# Fitting a nanobody to a charged face of acylphosphatase

How does a protein grip a surface covered in charges that water already serves well? That is the problem posed by this site on acylphosphatase from Borrelia garinii subsp. bavariensis, where a helix rich in lysine lies beside a strand mixing polar groups with isoleucines. Burying a polar group costs it its water, so a binder must offer something in return.

Target: MYKQQYFISGKVQGVGFRFFTEQIANNMKLKGFVKNLNDGRVEIVAFFNTNEQMKKFEKLLKNGNKYSNIENIEKKTLDENYPFQFNNFKIYY

Starting nanobody: QVQLVESGGGLVQAGGSLRLSCAASGITVSSYIMAWYRQDPGKQRALVARIYWGGSTYYDDSVKGRFTISRDNAKNTVHLQMNSLKPEDTAVYYCNARDTLYDADYWGQGTQVTVSS

A model of the two together, with the target as the first chain:
């Protein structure tokens, strides 16, 4: 089980990026969320069963949608004490 | 082994054009943020143009409308089309490949561009 937190910088808010992320995650049956942050970044939390699934998601994420400009992706591994569980992947507000 | 090899530099008169190329091996250019930097003698490298993972671009104000960065995924190359060249564009130009997700940062050896008045 891979539990990852991503912080996405660039032109990523107001351009359909959260919807794009949700579509990828749902097609891959991932659990977690995507959320706009007040500092202009986008936060993504996603749980993966395999390293290959994680790398596929990351490759799709890097491509972005037509309107986004992804300048930086910061990745942090969440530990086993991360308190939240998910049964689907949703946009949080 | 990652290698970035720049080509296409040289001497050109003001108002002329050059096309720089960056051939990549050991990486796939579509998986990296690709950029061109330039360096004047005694100064730090300065960002000229960048192409992000999704294909959107950034240009320094001094080159907007004159320079175009592009990516050829099939040939695994990145280009900088440099039009309306000015003497102040004289510099060594470097290709850069960056993947912040994995802290990857690769540089070419540079190609000299000299614009005469």
């Amino acid at each position: 089980m891979y539990k990852q937190q991503y912080f996405i910088s660039g032109k990523v808010q107001g351009v359909g990026f959260r919807f794009f992320t949700e579509q990828i995650a749902n097609n891959m049956k991932l659990k977690g969320f995507v959320k706009n942050l007040n500092d202009g970044r986008v936060e993504i939390v996603a749980f993966f069963n395999t390293n290959e699934q994680m790398k596929k998601f990351e490759k799709l994420l890097k491509n972005g949608n037509k309107y986004s400009n992804i300048e930086n992706i910061e990745k942090k591994t969440l530990d086993e004490n991360y308190p939240f569980q998910f049964n689907n992947f949703k946009i949080y507000y | 082994q990652v290698q970035l090899v720049e080509s296409g530099g040289g001497l050109v008169q003001a108002g002329g054009s050059l096309r720089l190329s960056c051939a990549a091996s050991g990486i796939t250019v579509s998986s990296y943020i690709m950029a061109w930097y330039r360096q004047d003698p005694g100064k730090q490298r300065a960002l000229v143009a960048r192409i992000y993972w999704g294909g959107s671009t950034y240009y320094d104000d001094s080159v907007k409308g004159r320079f175009t960065i592009s990516r050829d995924n099939a040939k695994n190359t990145v280009h900088l089309q440099m039009n309306s060249l000015k003497p102040e564009d004289t510099a060594v130009y470097y290709c850069n490949a960056r993947d912040t997700l994995y802290d990857a940062d690769y540089w070419g050896q540079g190609t000299q561009v000299t614009v005469s008045s």

Numbering runs sequentially along each chain, without an antibody scheme. Every structure and binding change here is a computer prediction, not a measurement.

The nanobody, our first lead, meets the target through two binding loops. In CDR2, Tyr52, Trp53 and Ser56 lie around target residues 69 to 73. In CDR3, Asp99 through Tyr102 span the helix and strand. All substitutions are in the nanobody.

## Serine 31 to glutamine

Does this substitution sacrifice binding strength?

Prediction: No, strength improves.

Ser31, in CDR1, only grazes target Lys62. Gln31 rests against target Lys59 and has a backbone hydrogen bond with Lys62. Its greater length plausibly brings this loop within reach of the helix. This design becomes the current lead.

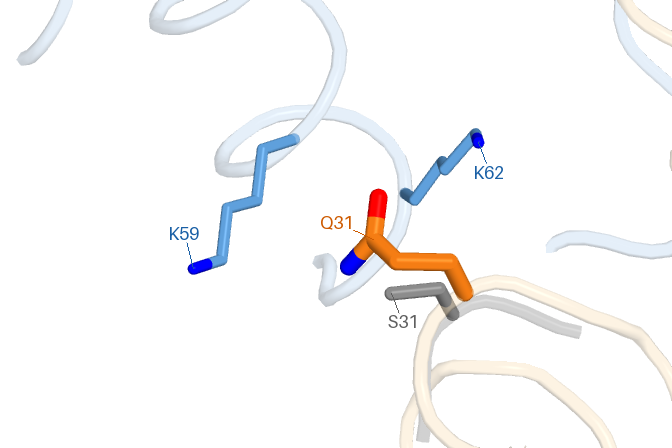
Serine 31 to glutamine beside target Lys59 and Lys62, with the old side chain gray, the new one orange and target residues blue. Here and below, any dashes link polar atoms that lie close in one sampled model; the text counts only contacts that most of the models share.

## Tyrosine 52 to asparagine, tryptophan 53 to glutamate

Is this a better, worse or equivalent binder?

Prediction: A far worse binder.

Tyr52 lies against target Glu71, while Trp53 covers target Lys62, Ile70 and Ile73. With both CDR2 rings gone, no reliable complex emerges. Smaller polar groups probably cover isoleucines poorly, though either substitution could be responsible.

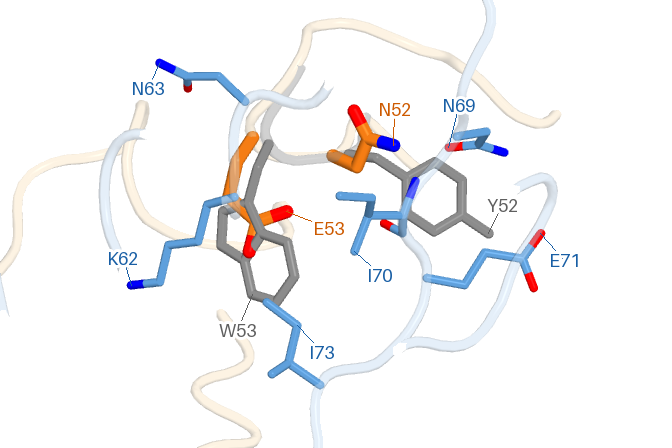
Tyrosine 52 to asparagine and tryptophan 53 to glutamate, overlaid on the earlier pose near target Lys62, Ile70, Glu71 and Ile73.

## Serine 56 to threonine, aspartate 99 to tryptophan

Where does this design land relative to the current lead?

Prediction: Far below it.

Ser56 hydrogen bonds to target Asn69, and Asp99 forms a salt bridge with target Lys62. Threonine keeps a hydroxyl, but tryptophan cannot pair charges. That may explain why the binding position becomes uncertain, although the two effects cannot be separated.

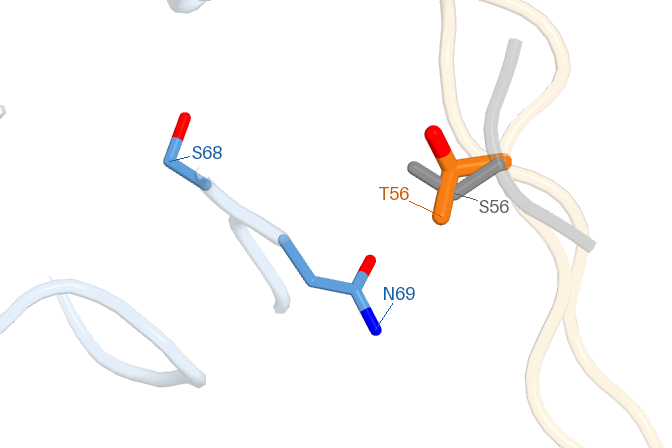
Serine 56 to threonine near target Ser68 and Asn69.

## Serine 56 to leucine

Up, down or flat: where does binding go?

Prediction: Sharply down.

Leucine's side chain cannot make the hydrogen bond to target Asn69, and no dependable pose is found. This polar target loop seems to prefer a small polar partner.

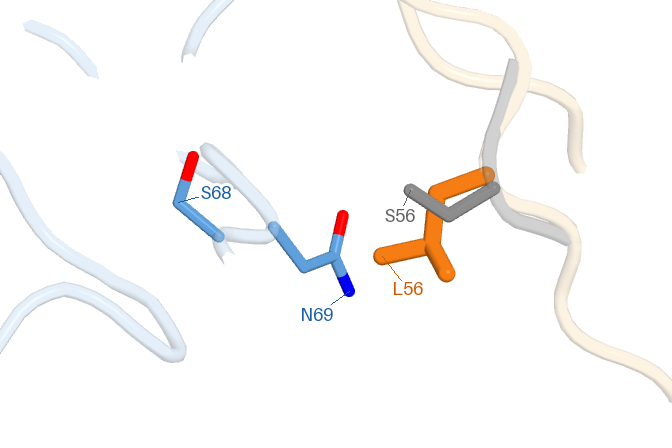
Serine 56 to leucine, overlaid on the earlier pose beside target Ser68 and Asn69.

## Glycine 54 to alanine

Does the added methyl group cost binding strength?

Prediction: Yes, a great deal.

Gly54, in CDR2, just brushes target Lys62 and Asn63, yet with alanine the nanobody cannot be placed reliably. Such faint contacts do not explain so large a loss.

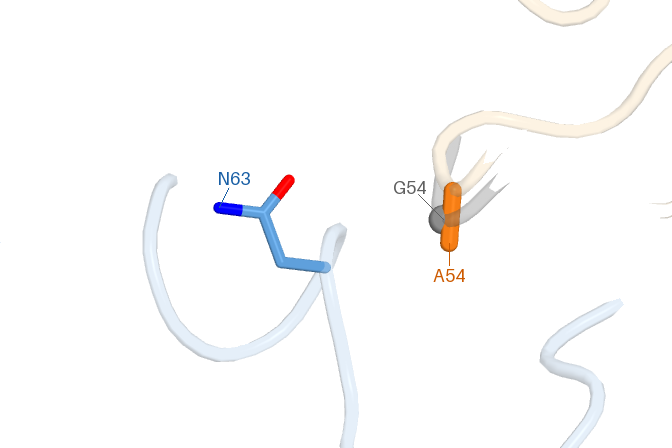
Glycine 54 to alanine near target Asn63.

## Glutamine 31 to glutamate, leucine 101 to tyrosine

How does this pair rate: better, worse or equivalent?

Prediction: Far worse.

Gln31 meets target Lys59 and Lys62, while Leu101 nestles among target Tyr6, Glu58, Lys62, Ile73 and Lys75. The variant has no convincing pose. Glutamate looks reasonable near lysines and tyrosine may crowd that hollow, but neither is tested alone.

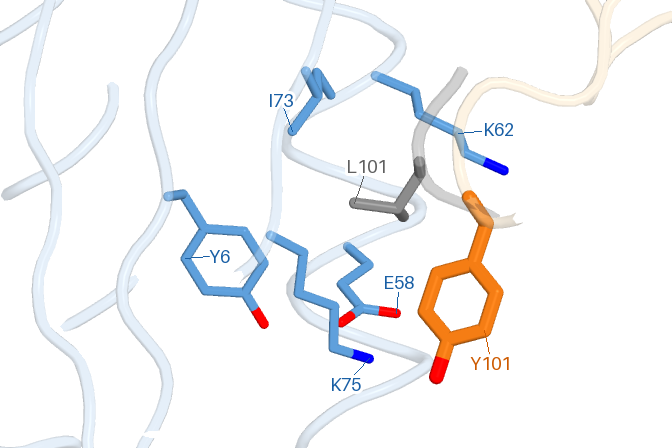
Leucine 101 to tyrosine, overlaid on the earlier pose among target Tyr6, Glu58, Lys62, Ile73 and Lys75.

## Tyrosine 102 to phenylalanine

Where does this design stand against the current lead?

Prediction: Far below it.

Tyr102 hydrogen bonds to target Glu58 and Lys75. Phenylalanine removes only the hydroxyl, and the pose becomes unreliable. A hydroxyl can both donate and accept, which likely suits this pair of opposite charges.

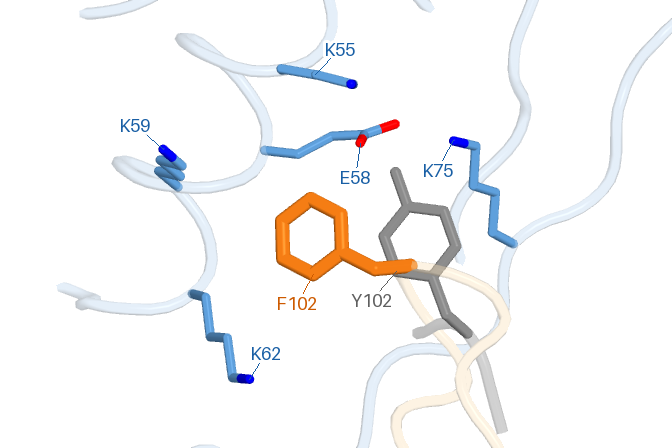
Tyrosine 102 to phenylalanine near target Glu58 and Lys75.

## Tyrosine 52 to arginine

Does binding go up, go down or stay flat?

Prediction: About flat.

Arg52 leans on target Glu71 as tyrosine does, without forming a salt bridge. Elsewhere, Tyr102 gains packing against target Glu58, while Thr100 loses packing against target Asn72 and Leu101 against target Tyr6. Position 52 seems to supply surface more than charge. The current lead keeps tyrosine.

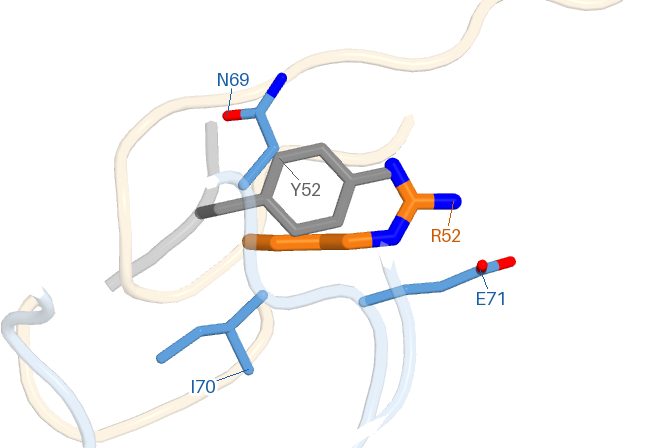
Tyrosine 52 to arginine beside target Asn69, Ile70 and Glu71.

## Glutamine 31 to serine, tryptophan 53 to leucine

Do these substitutions sacrifice binding strength?

Prediction: Yes, severely.

The helix contacts of Gln31 and the Trp53 contacts with target Lys62, Ile70 and Ile73 give way to no trustworthy pose. Since the starting design docks with Ser31, leucine is the likely cause. Being hydrophobic is apparently not enough without tryptophan's breadth.

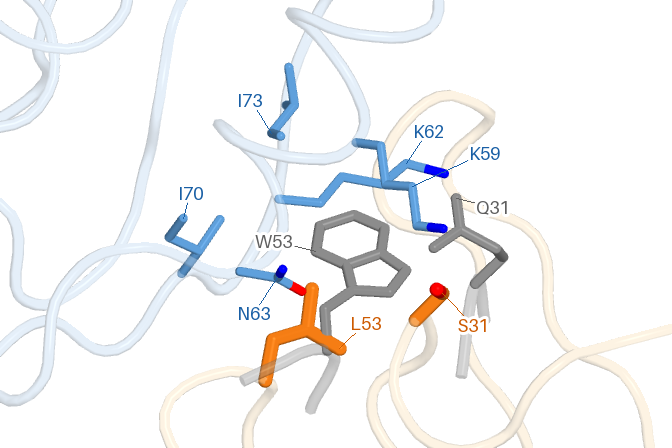
Glutamine 31 to serine and tryptophan 53 to leucine near target Lys59, Lys62, Ile70 and Ile73.

## Threonine 100 to glutamate

Is the result a better, worse or equivalent binder?

Prediction: A much worse binder.

Thr100 sits against the target strand, hydrogen bonding to Asn72 and the backbone of Ile73. With glutamate, no clear docking remains. A longer, charged side chain with no hydroxyl probably fits these close bonds poorly.

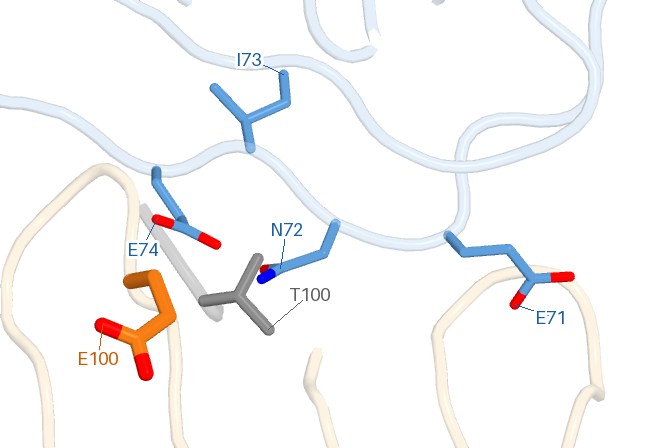
Threonine 100 to glutamate along target Glu71, Asn72, Ile73 and Glu74.

## Glycine 54 to histidine, tyrosine 102 to serine

Where does this pair land relative to the current lead?

Prediction: Far below it.

Histidine adds a ring where glycine skims target Lys62 and Asn63. Serine keeps a hydroxyl but probably cannot reach target Glu58 and Lys75. Either could account for the lack of a credible pose.

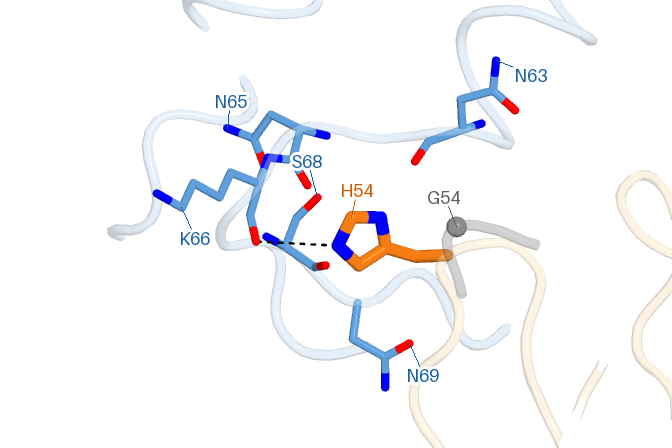
Glycine 54 to histidine near target Asn63, Asn65, Lys66, Ser68 and Asn69.

## Leucine 101 to tyrosine, tyrosine 102 to phenylalanine

Up, down or flat for binding?

Prediction: Steeply down.

The hydroxyl that bonds to target Glu58 and Lys75 disappears, and another arrives next door, in leucine's hollow by target Ile73. No firm pose results. Phe102 alone already does this, so we learn only that Tyr101 does not rescue it.

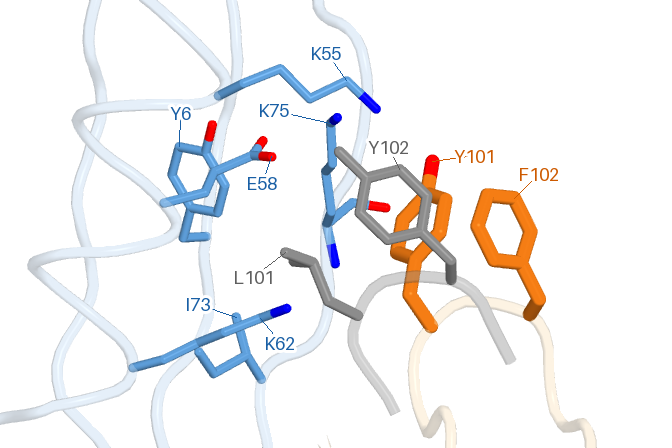
Leucine 101 to tyrosine and tyrosine 102 to phenylalanine, overlaid on the earlier pose near target Glu58, Ile73 and Lys75.

## Tyrosine 52 to phenylalanine, glycine 54 to alanine

Does this combination give up binding strength?

Prediction: No, strength improves.

Phe52 keeps the contact with target Glu71, and Ala54 now packs against target Asn63, which glycine barely reaches. Recall that Ala54 alone is predicted to be far worse. Its effect seems to depend on its neighbor, for reasons the contacts do not reveal, and Phe52 is never tested alone. Both substitutions enter the current lead.

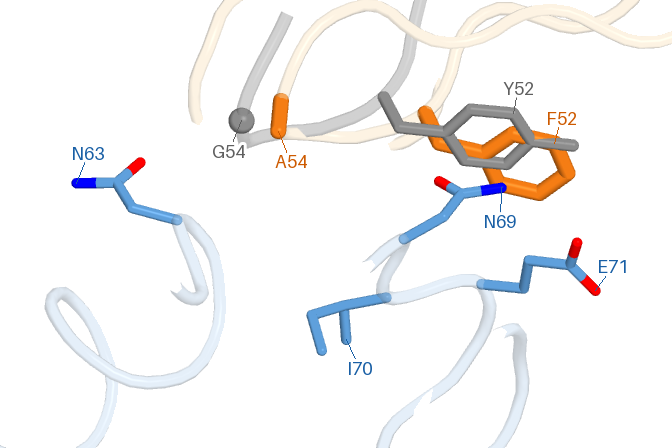
Tyrosine 52 to phenylalanine and glycine 54 to alanine near target Asn63 and Glu71.

## Leucine 101 to valine, aspartate 103 to lysine

Do we have a better, worse or equivalent binder?

Prediction: A better binder.

Val101 keeps leucine's contacts with target Glu58, Ile73 and Lys75, giving up Tyr6 and Lys62. Tyr102 gains packing against target Glu58, perhaps because its smaller neighbor lets CDR3 settle. Neither residue at 103 touches the target steadily, but the charge reversal could act indirectly, so credit stays with the pair. Both join the current lead.

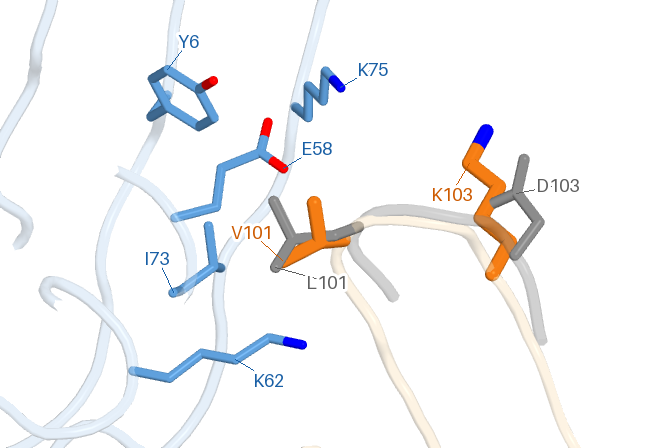
Leucine 101 to valine and aspartate 103 to lysine, with target Tyr6, Glu58, Lys62, Ile73 and Lys75.

## Aspartate 99 to serine, threonine 100 to lysine

Where does this design fall against the current lead?

Prediction: Far below it.

Serine cannot keep the salt bridge to target Lys62, and lysine replaces the threonine bonded to target Asn72 and Ile73. The complex is no longer well defined, and either change might suffice.

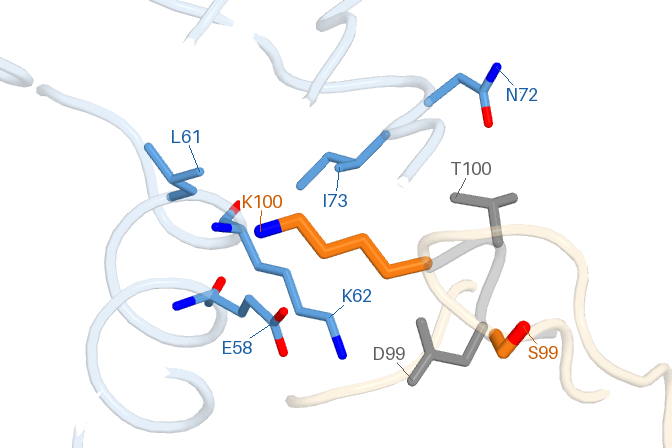
Aspartate 99 to serine and threonine 100 to lysine, overlaid on the earlier pose near target Lys62, Asn72 and Ile73.

## Phenylalanine 52 to tyrosine, tyrosine 102 to asparagine

Is binding up, down or flat?

Prediction: Far down.

A pose survives, with Tyr52 still against target Glu71 and Val101 gaining contact with target Lys62. But Asn102, probably too short, has no lasting contact, forfeiting tyrosine's bonds to target Glu58 and Lys75. Tyr52 may contribute too, since it restores the unfavorable pairing with Ala54.

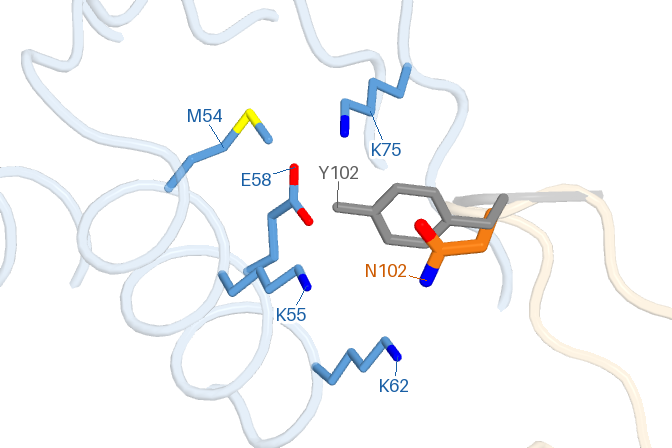
Tyrosine 102 to asparagine near target Glu58 and Lys75.

## Tryptophan 53 to phenylalanine, valine 101 to leucine

Is binding strength sacrificed here?

Prediction: Yes, heavily.

Trp53 now covers target Lys62, Ile70, Asn72 and Ile73, and Val101 meets target Glu58, Ile73 and Lys75. Replacing both leaves the pose unresolved. Earlier leads accommodate Leu101, so suspicion falls on the smaller ring at 53, though it is not isolated.

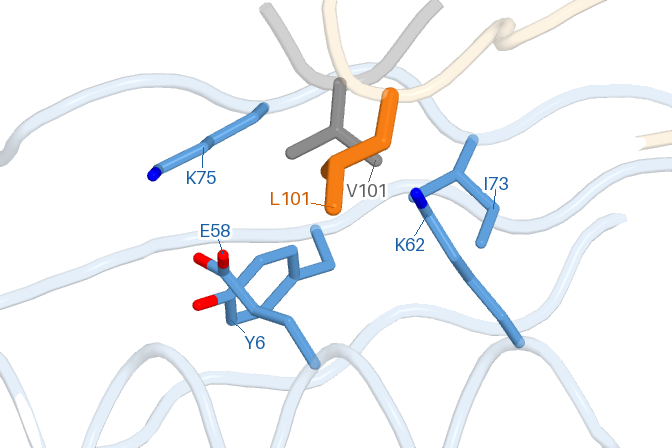
Valine 101 to leucine among target Tyr6, Glu58, Lys62, Ile73 and Lys75.

## The overall best design

The best design carries Gln31, Phe52, Ala54, Val101 and Lys103. It is predicted to bind far better than the starting nanobody, with a confidently modelled interface.

Final nanobody: QVQLVESGGGLVQAGGSLRLSCAASGITVSQYIMAWYRQDPGKQRALVARIFWAGSTYYDDSVKGRFTISRDNAKNTVHLQMNSLKPEDTAVYYCNARDTVYKADYWGQGTQVTVSS

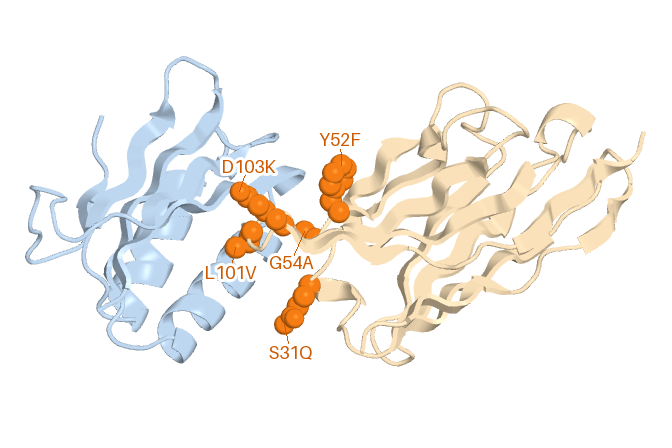
The whole final complex, with the target pale blue, the nanobody pale orange and side chains that differ from the start as orange spheres.

## What does this target want from a binder?

The predictions favor a broad tryptophan at 53 over target Lys62 and the isoleucines, with a compact aliphatic residue at 101 beside it. Around these they favor well-placed polar partners: Ser56 for target Asn69, Thr100 for the strand, and Tyr102 for target Glu58 and Lys75. Asp99 pairs with target Lys62, though its importance is inferred only from double substitutions.

The computed gains come from glutamine at 31, Phe52 together with Ala54, and Val101 together with Lys103. The predictions argue against shrinking Trp53, removing the hydroxyl at 56, 100 or 102, shortening Tyr102, or introducing Ala54 while 52 remains tyrosine.